# Mutating an antibody against a DUF4286 family protein

How does an antibody grip a surface that is part grease and part charge? This site, on a DUF4286 family protein from Pseudomonadota, sets aromatic and aliphatic side chains beside charged residues and exposed loop backbone. A binder must cover the nonpolar parts while repaying polar groups for the water they lose.

Target sequence: MSRYSLVVLLNAAEGRDEELNDWWTNTHIPDVLQIPGFISAQRHRLAEIQRDGAGREWKYLTIYQVDTDDVQNLFDELKRRAGTAQMRSTDSYAPGGQVHLFESVSPLIFPTEGLPNGETFI

Starting antibody Fv: VH: QVQLVQSGAEVKKPGSSVKVSCKASGGSLNYAAISWVRQAPGQGLEWMGRISLYSGYTNYAQKFQGRVTITADKSTSTAYMELSSLRSEDTAVYYCARLLTDILFNYRFLDYWGQGTLVTVSS VL: DIQMTQSPSSVSASVGDRVTITCRASQGIGRNLAWYQQTPGKAPKLLIYAASNLESGVPSRFSGSGSGTDFTLTISSLQPEDFATYYCQQFRSPPYTFGPGTKVDIK

This is the structural model for those sequences.
Amino acid sequence: MSRYSLVVLLNAAEGRDEELNDWWTNTHIPDVLQIPGFISAQRHRLAEIQRDGAGREWKYLTIYQVDTDDVQNLFDELKRRAGTAQMRSTDSYAPGGQVHLFESVSPLIFPTEGLPNGETFI
Amino acid sequence: QVQLVQSGAEVKKPGSSVKVSCKASGGSLNYAAISWVRQAPGQGLEWMGRISLYSGYTNYAQKFQGRVTITADKSTSTAYMELSSLRSEDTAVYYCARLLTDILFNYRFLDYWGQGTLVTVSS
Amino acid sequence: DIQMTQSPSSVSASVGDRVTITCRASQGIGRNLAWYQQTPGKAPKLLIYAASNLESGVPSRFSGSGSGTDFTLTISSLQPEDFATYYCQQFRSPPYTFGPGTKVDIK
């Protein structure tokens, strides 16, 4: 299904959160998902409750699920579309965000239920 | 392919206002922002401000705050810069330039520039 | 506001020379820096973005390096069309200030 997750961490430009959220959800994600290899996207905001000592540097996270045999070609297409009508842009985000591609090393794992408990001994 | 075409040169008296237009040809205003930059004779480049095209949000350099107004009309693919209370020091070439951004590659720059508009302020 | 300085203010050079121009920011800007070339009577032209990335159509004799506060533009072998003024610009935070420029003149 998904062979990669593209992870984006960033903050809005000061006072421009609503603009960034609206643009990212309603404009940018649809444009990105037109590129073959992008399967889905989900946006997140840093939750109010965190574990003790957790960093709070990044208010927004987007995770794209990606399936491609050619990662470089996927990045080349993103770059080629930048500055065109196929990739509508904004300046409502702060610089210094993090963008990372992670390769999946397992399938989706779900809770196991009803495993037999009474296995044989040897 | 996008070109930024600016309105023609203007001669103005001190105390008046000037409004310079910047029209995108061969496309629409689907950029992150339009920035305005001026250059006085023999001097360097000076960033004046920008308008963010998604929201209409404006940001101005402090030197011009209160005298500059930047607007855009998406239906005509045109941005405008109006500078009021003109002084002789405002004699300059005024450029518009598109701000290109890419959130995934995390960069910003001015890639397409208009041809410039000479504004001369004299008595 | 982030102040940008450039060094030298001017340089006299011959065709074929290596030219190095520096740009310094008053505070850290990461790699949020662009370089522009301007010939007299013309609009600036983008050369380098994100400190080191060559804009499409810019000759490979141009290169950029640096991060943080100190940045360098290098022309490895100066050509006749390279006699111009070069500006850096920061994009870390508005106002997106320019350096004062470096004029490259024919010797």

All structures and outcomes here are computed rather than measured, so every effect on binding is a prediction. Antibody residues are marked HC (heavy chain) or LC (light chain) and numbered sequentially along each chain; unmarked residues are the target's. Each trial is made on the incumbent, the best design so far, and compared with it.

## HC T101D and I103N

Does binding survive HC T101D and I103N intact? No, it is predicted to weaken sharply. In CDR-H3, HC Ile103 nestles among Leu10, Trp23, Trp24, His28 and Tyr93; asparagine keeps only Trp23 of these and turns toward Ser89 and Thr90. HC Asp101 trades threonine's hydrogen bond to the Thr90 backbone for one to Tyr93, and the pose shifts. Lost nonpolar burial is a likely cost, though neither mutation is isolated.

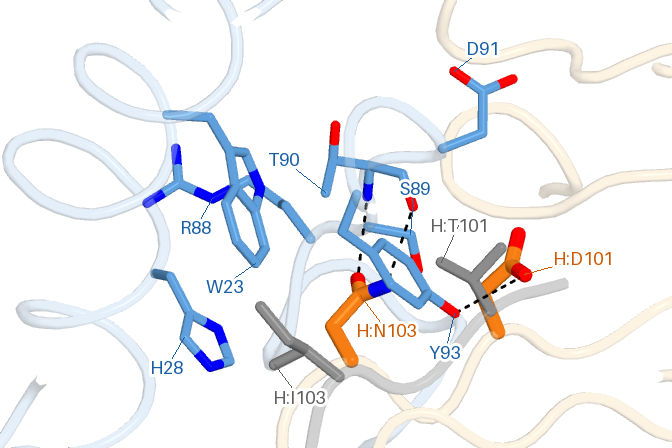
HC T101D and I103N near Trp23, Thr90 and Tyr93, with old side chains gray, new ones orange and target residues blue. Dashes in these pictures mark polar contacts in a single prediction; the text follows the consensus of the predictions, so the two can differ.

## HC S28D and D102N

Would ordering HC S28D with D102N give us a better binder? Yes, a better one is predicted, and it becomes the incumbent. HC Asp102 bonds to Tyr93 through its backbone, whereas asparagine bonds to the Leu78 backbone and rests against Ala82. An amide can donate a hydrogen bond where a carboxylate cannot, which may help. HC position 28, in CDR-H1, makes no lasting contact either way, and the credit cannot be divided.

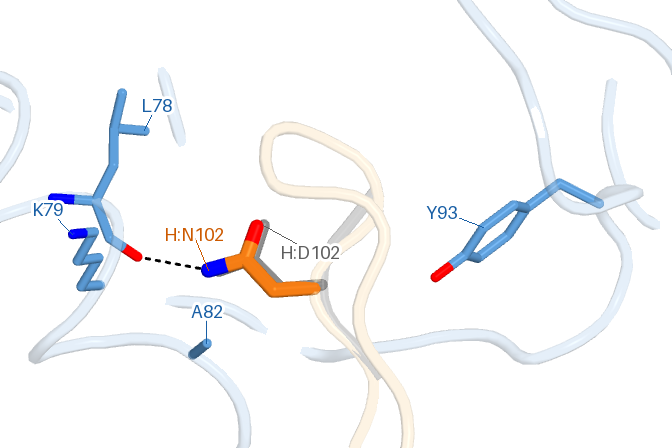
HC D102N beside Leu78, Ala82 and Tyr93.

## HC R50E, N102I and R108G

Should HC R50E, N102I and R108G go into affinity maturation? No, they are predicted to undermine binding severely. Reversing the charge of HC Arg50, in CDR-H2, removes its salt bridge to Asp91. HC Gly108 abandons arginine's hold on Tyr93, and HC Ile102 meets Lys79 but loses the bond to Leu78. The pose moves, and any of these losses could be responsible.

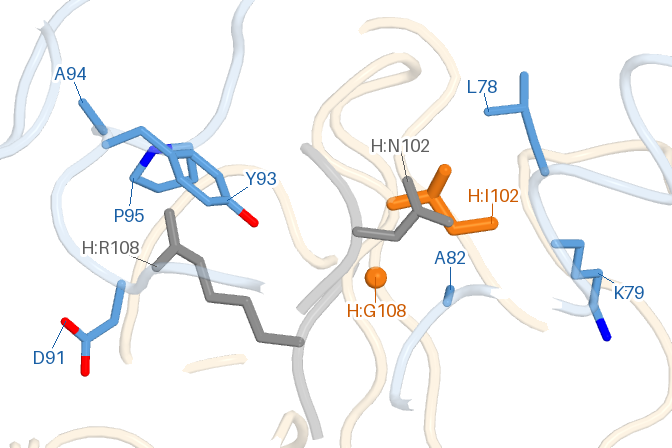
HC N102I and R108G with Leu78, Lys79 and Tyr93.

## HC F105L

Does binding come through HC F105L intact? No, modelled binding weakens. HC Phe105 lies against Phe75, Leu78 and Lys79, and the smaller leucine no longer reaches Phe75. HC Asn102 also lets go of Leu78. In this setting, the ring seems to fill the space better.

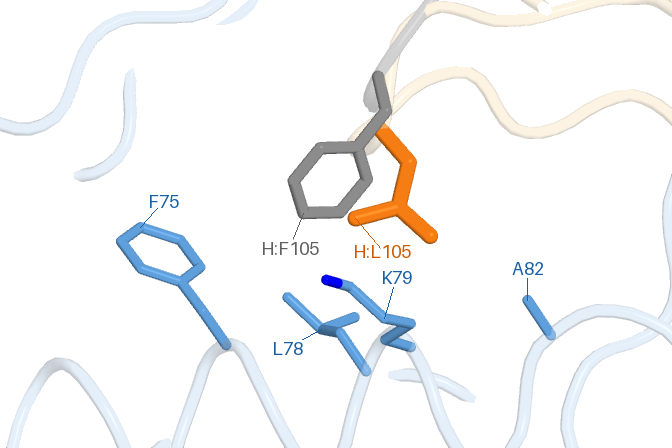
HC F105L beside Phe75, Leu78 and Lys79.

## LC F91Y

Would LC F91Y buy us a better binder? No, a worse one is predicted. Neither ring at this CDR-L3 position holds a contact with the target. HC Asn106 loses its bond to the Gly97 backbone, so the added hydroxyl may act indirectly.

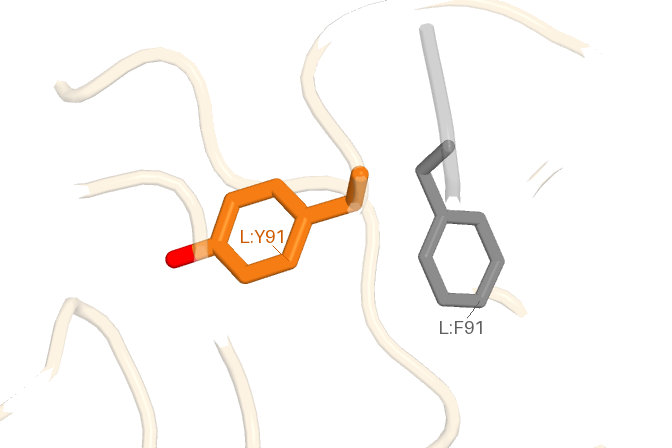
LC F91Y, with no target residue near enough to draw.

## HC Y57N, HC N106P and LC R92Q

Do HC Y57N, HC N106P and LC R92Q belong in the maturation round? No, predicted binding falls steeply. The short HC Asn57 only grazes Arg16, where tyrosine rests firmly, and LC Gln92 similarly loosens contact with Pro95. HC Pro106 touches Gly97 and Val99 but cannot donate asparagine's hydrogen bond. New light-chain contacts with Lys79 apparently fail to compensate.

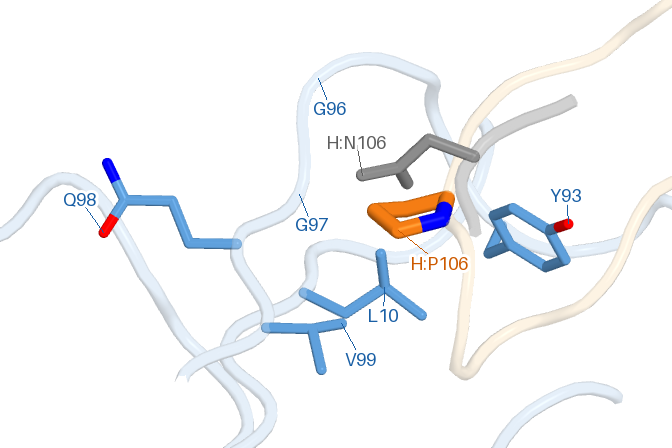
HC N106P near Gly97 and Val99.

## HC Y57Q

Does binding survive HC Y57Q? Yes, it is predicted to stay about the same, so the incumbent remains. Glutamine still lies along Arg16 and adds a hydrogen bond to it, suggesting that this CDR-H2 position can manage without a ring.

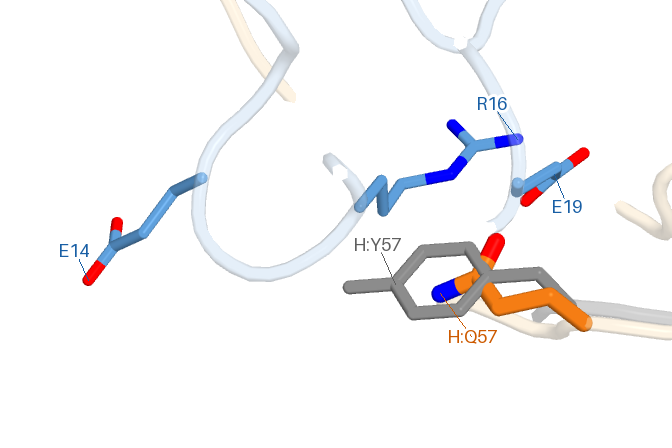
HC Y57Q beside Arg16 and Glu19.

## LC P94N

Would ordering LC P94N give us a better binder? Yes, the prediction improves, and this becomes the incumbent. Neither residue engages the target steadily, so contacts do not explain the gain. Removing proline may let CDR-L3 settle differently.

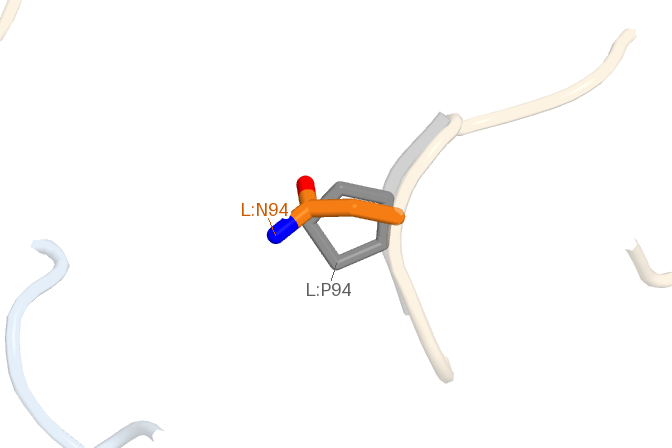
LC P94N, with no target residue close enough to show.

## HC A32S, Y57H and I103P

Should HC A32S, Y57H and I103P go forward? No, they are expected to damage binding badly. Each keeps its partners: HC Ser32 brushes Ser89, HC His57 meets Arg16, and HC Pro103 occupies isoleucine's pocket. Nearby, however, HC Phe105 loses Phe75 and HC Tyr107 loses Lys79. Proline's constrained backbone may distort CDR-H3, but that is an inference.

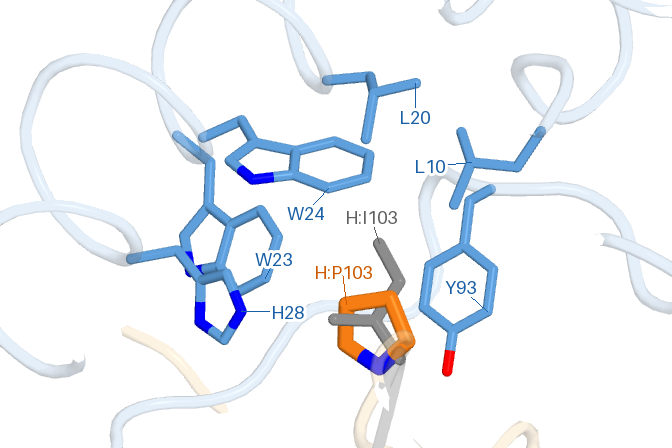
HC I103P among Leu10, Trp23, Trp24, His28 and Tyr93.

## HC F105L, LC F91Y and LC R92Q

Does binding withstand HC F105L, LC F91Y and LC R92Q together? Yes, and it is predicted to improve, making this the incumbent. HC Leu105 again gives up Phe75, while both light-chain positions only skim Pro95, before and after. Elsewhere, HC Leu104 gains Val32 and HC Gly27 pairs backbone to backbone with Ala85.

All three mutations appeared in earlier unsuccessful trials, two of them alone. Their value evidently depends on context, perhaps on each other or on LC Asn94.

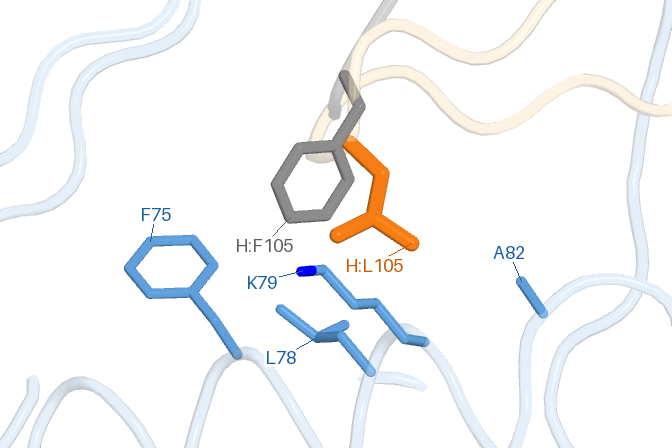
HC F105L with Phe75, Leu78 and Lys79.

## HC L104A and L105Y

Would HC L104A with L105Y make a better binder? No, a far worse one is predicted. HC Leu104 fills space among Leu6, Val32 and Leu78, which alanine is too short to occupy. HC Tyr105 bonds to the Phe75 backbone and keeps Lys79 but leaves Leu78. One polar bond probably cannot replace that nonpolar packing, and CDR-H1 loses contacts too.

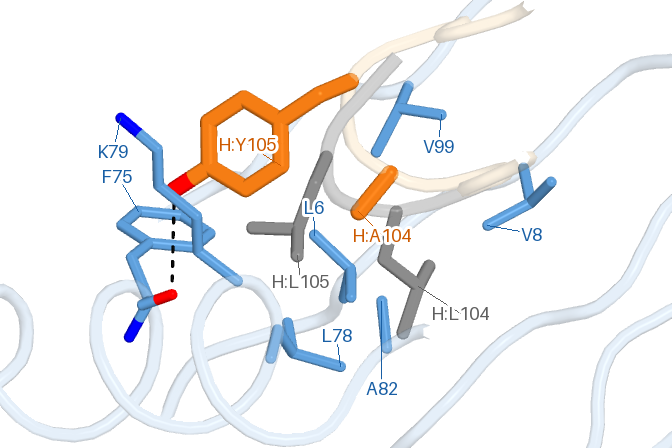
HC L104A and L105Y near Leu6, Phe75, Leu78 and Lys79.

## HC L29I and Y57H

Should maturation take up HC L29I and Y57H? No, computed binding drops sharply. HC His57 keeps Arg16 and adds a hydrogen bond, while HC position 29 stays clear of the target. Yet HC Gly27 loses Ala85, and HC Asp28, by now part of the interface, loses packing against Gly83 and Arg88. Isoleucine's branching may disturb CDR-H1, although histidine cannot be cleared, having appeared only in poor designs.

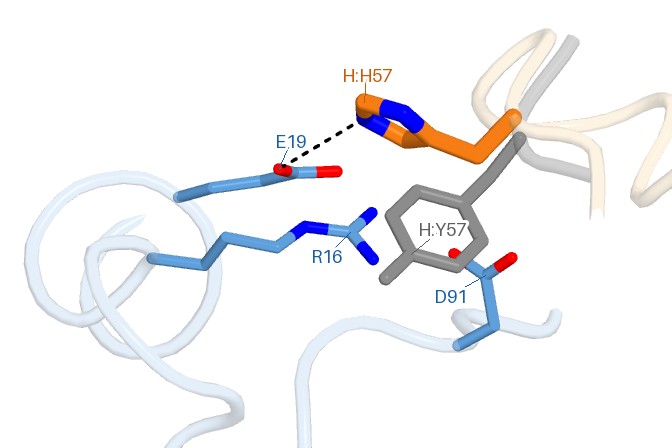
HC Y57H near Arg16 and Glu19, with the old binder overlaid on the new pose.

## HC D28S, HC Y57E and LC Q92R

Does binding survive HC D28S, HC Y57E and LC Q92R? No, it is predicted to weaken greatly. HC Asp28 bonds to Gly83 and Ser89 and lies against Thr84 and Arg88; serine merely brushes Ala85. HC Glu57 forms a salt bridge with Arg16 but sits near the like-charged Glu19, which may offset the benefit. LC Arg92, like glutamine, hardly reaches Pro95.

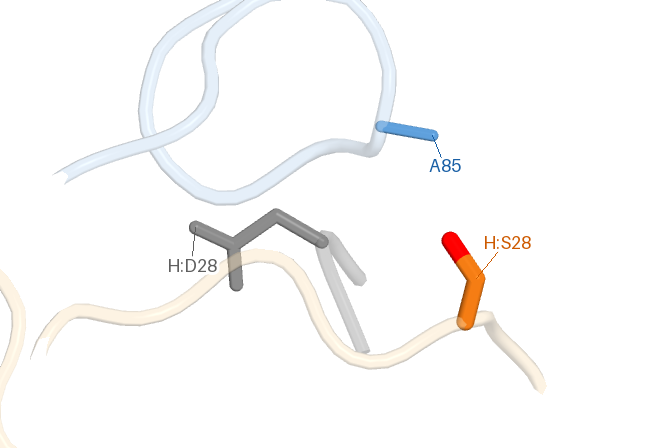
HC D28S near Ala85, with the old binder overlaid on the new pose.

## HC R108P

Would ordering HC R108P get us a better binder? No, the model predicts a much worse one. HC Arg108 bonds to the Tyr93 backbone and lies across Tyr93 and Pro95. Proline does neither, and CDR-H1 contacts slip as well. Both the lost side chain and the stiffer backbone may matter.

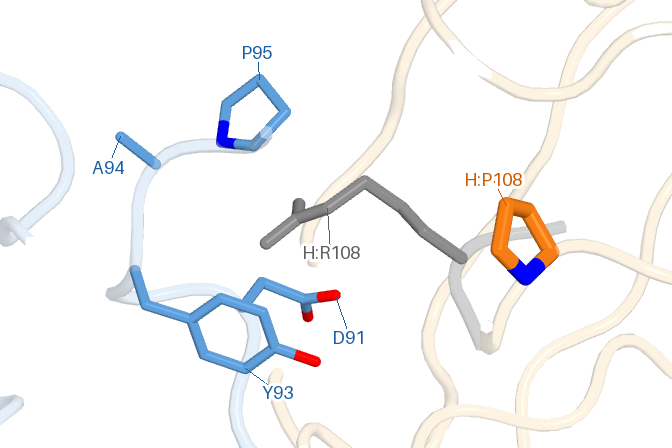
HC R108P beside Tyr93 and Pro95.

## HC T101F and LC N32Y

Should HC T101F and LC N32Y enter the round? No, they look deeply harmful to predicted binding. HC Phe101 touches Asp91 but surrenders threonine's bond to the Thr90 backbone and its contact with Tyr93. In CDR-L1, LC Tyr32 improves on asparagine's glancing contact, meeting Gly96 and bonding to the Gly97 backbone. CDR-H1 again loses bonds, so the added bulk may be displacing the antibody.

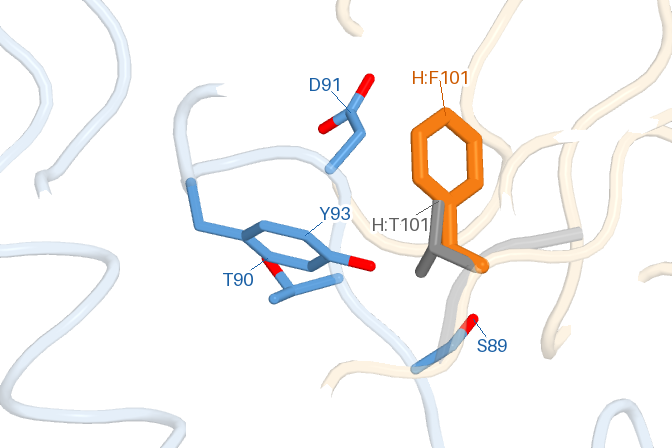
HC T101F near Thr90, Asp91 and Tyr93.

## HC D28N, Y31I and Y57F

Does binding survive HC D28N, Y31I and Y57F intact? Yes, it is predicted to be about unchanged, and the incumbent stays. HC Asn28 moves its hydrogen bonds to Ala85 and Gln86. HC Ile31 gives up tyrosine's contacts with Trp23, Thr27 and Arg88, while HC Phe57 keeps Arg16. HC Asn30 takes over Gly83, Thr84 and Arg88, which plausibly compensates.

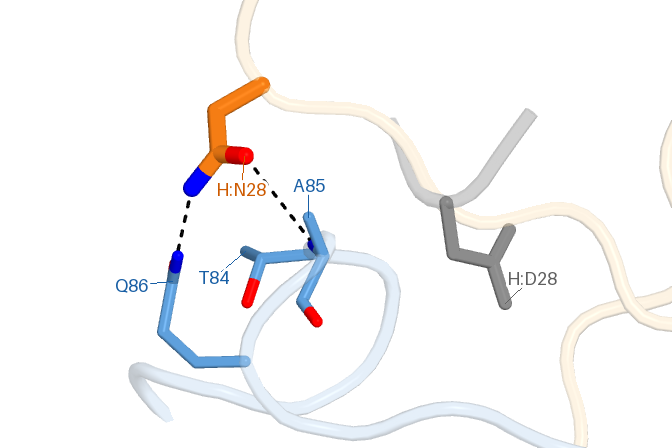
HC D28N near Ala85 and Gln86, with the old binder overlaid on the new pose.

## What this target asks of a binder

The best design comes from the tenth trial and carries HC S28D, D102N and F105L with LC F91Y, R92Q and P94N. Its interface is modelled with confidence, and it is predicted to bind far better than the start.

Final sequence: VH: QVQLVQSGAEVKKPGSSVKVSCKASGGDLNYAAISWVRQAPGQGLEWMGRISLYSGYTNYAQKFQGRVTITADKSTSTAYMELSSLRSEDTAVYYCARLLTNILLNYRFLDYWGQGTLVTVSS VL: DIQMTQSPSSVSASVGDRVTITCRASQGIGRNLAWYQQTPGKAPKLLIYAASNLESGVPSRFSGSGSGTDFTLTISSLQPEDFATYYCQQYQSNPYTFGPGTKVDIK

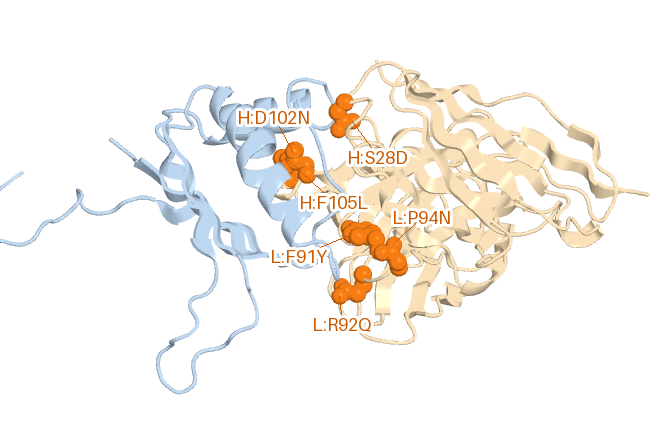
The final complex, with the target pale blue, the binder pale orange and side chains that differ from the start as orange spheres.

The predictions favor a nonpolar CDR-H3 tip: HC Ile103 against Leu10, Trp23, Trp24 and Tyr93, HC Leu104 against Leu6, Val32 and Leu78, and leucine or phenylalanine at HC position 105, depending on context. Around it they favor hydrogen-bond donors for the target's backbone, with HC Thr101 at Thr90 and HC Arg108 at Tyr93. They also favor keeping neutral HC Asn102 and the salt bridge from HC Arg50 to Asp91, though neither is tested alone.

CDR-H1 appears to need a hold on the loop from Gly83 to Ser89, through HC Asp28 or an alternative polar arrangement. HC position 57 accepts tyrosine, glutamine or, in combination, phenylalanine against Arg16. The light chain seems to act mostly indirectly.

The predictions argue against new prolines in CDR-H3, against making HC Ile103 polar or HC Leu104 small, and against gaining a new contact at the expense of the CDR-H1 grip.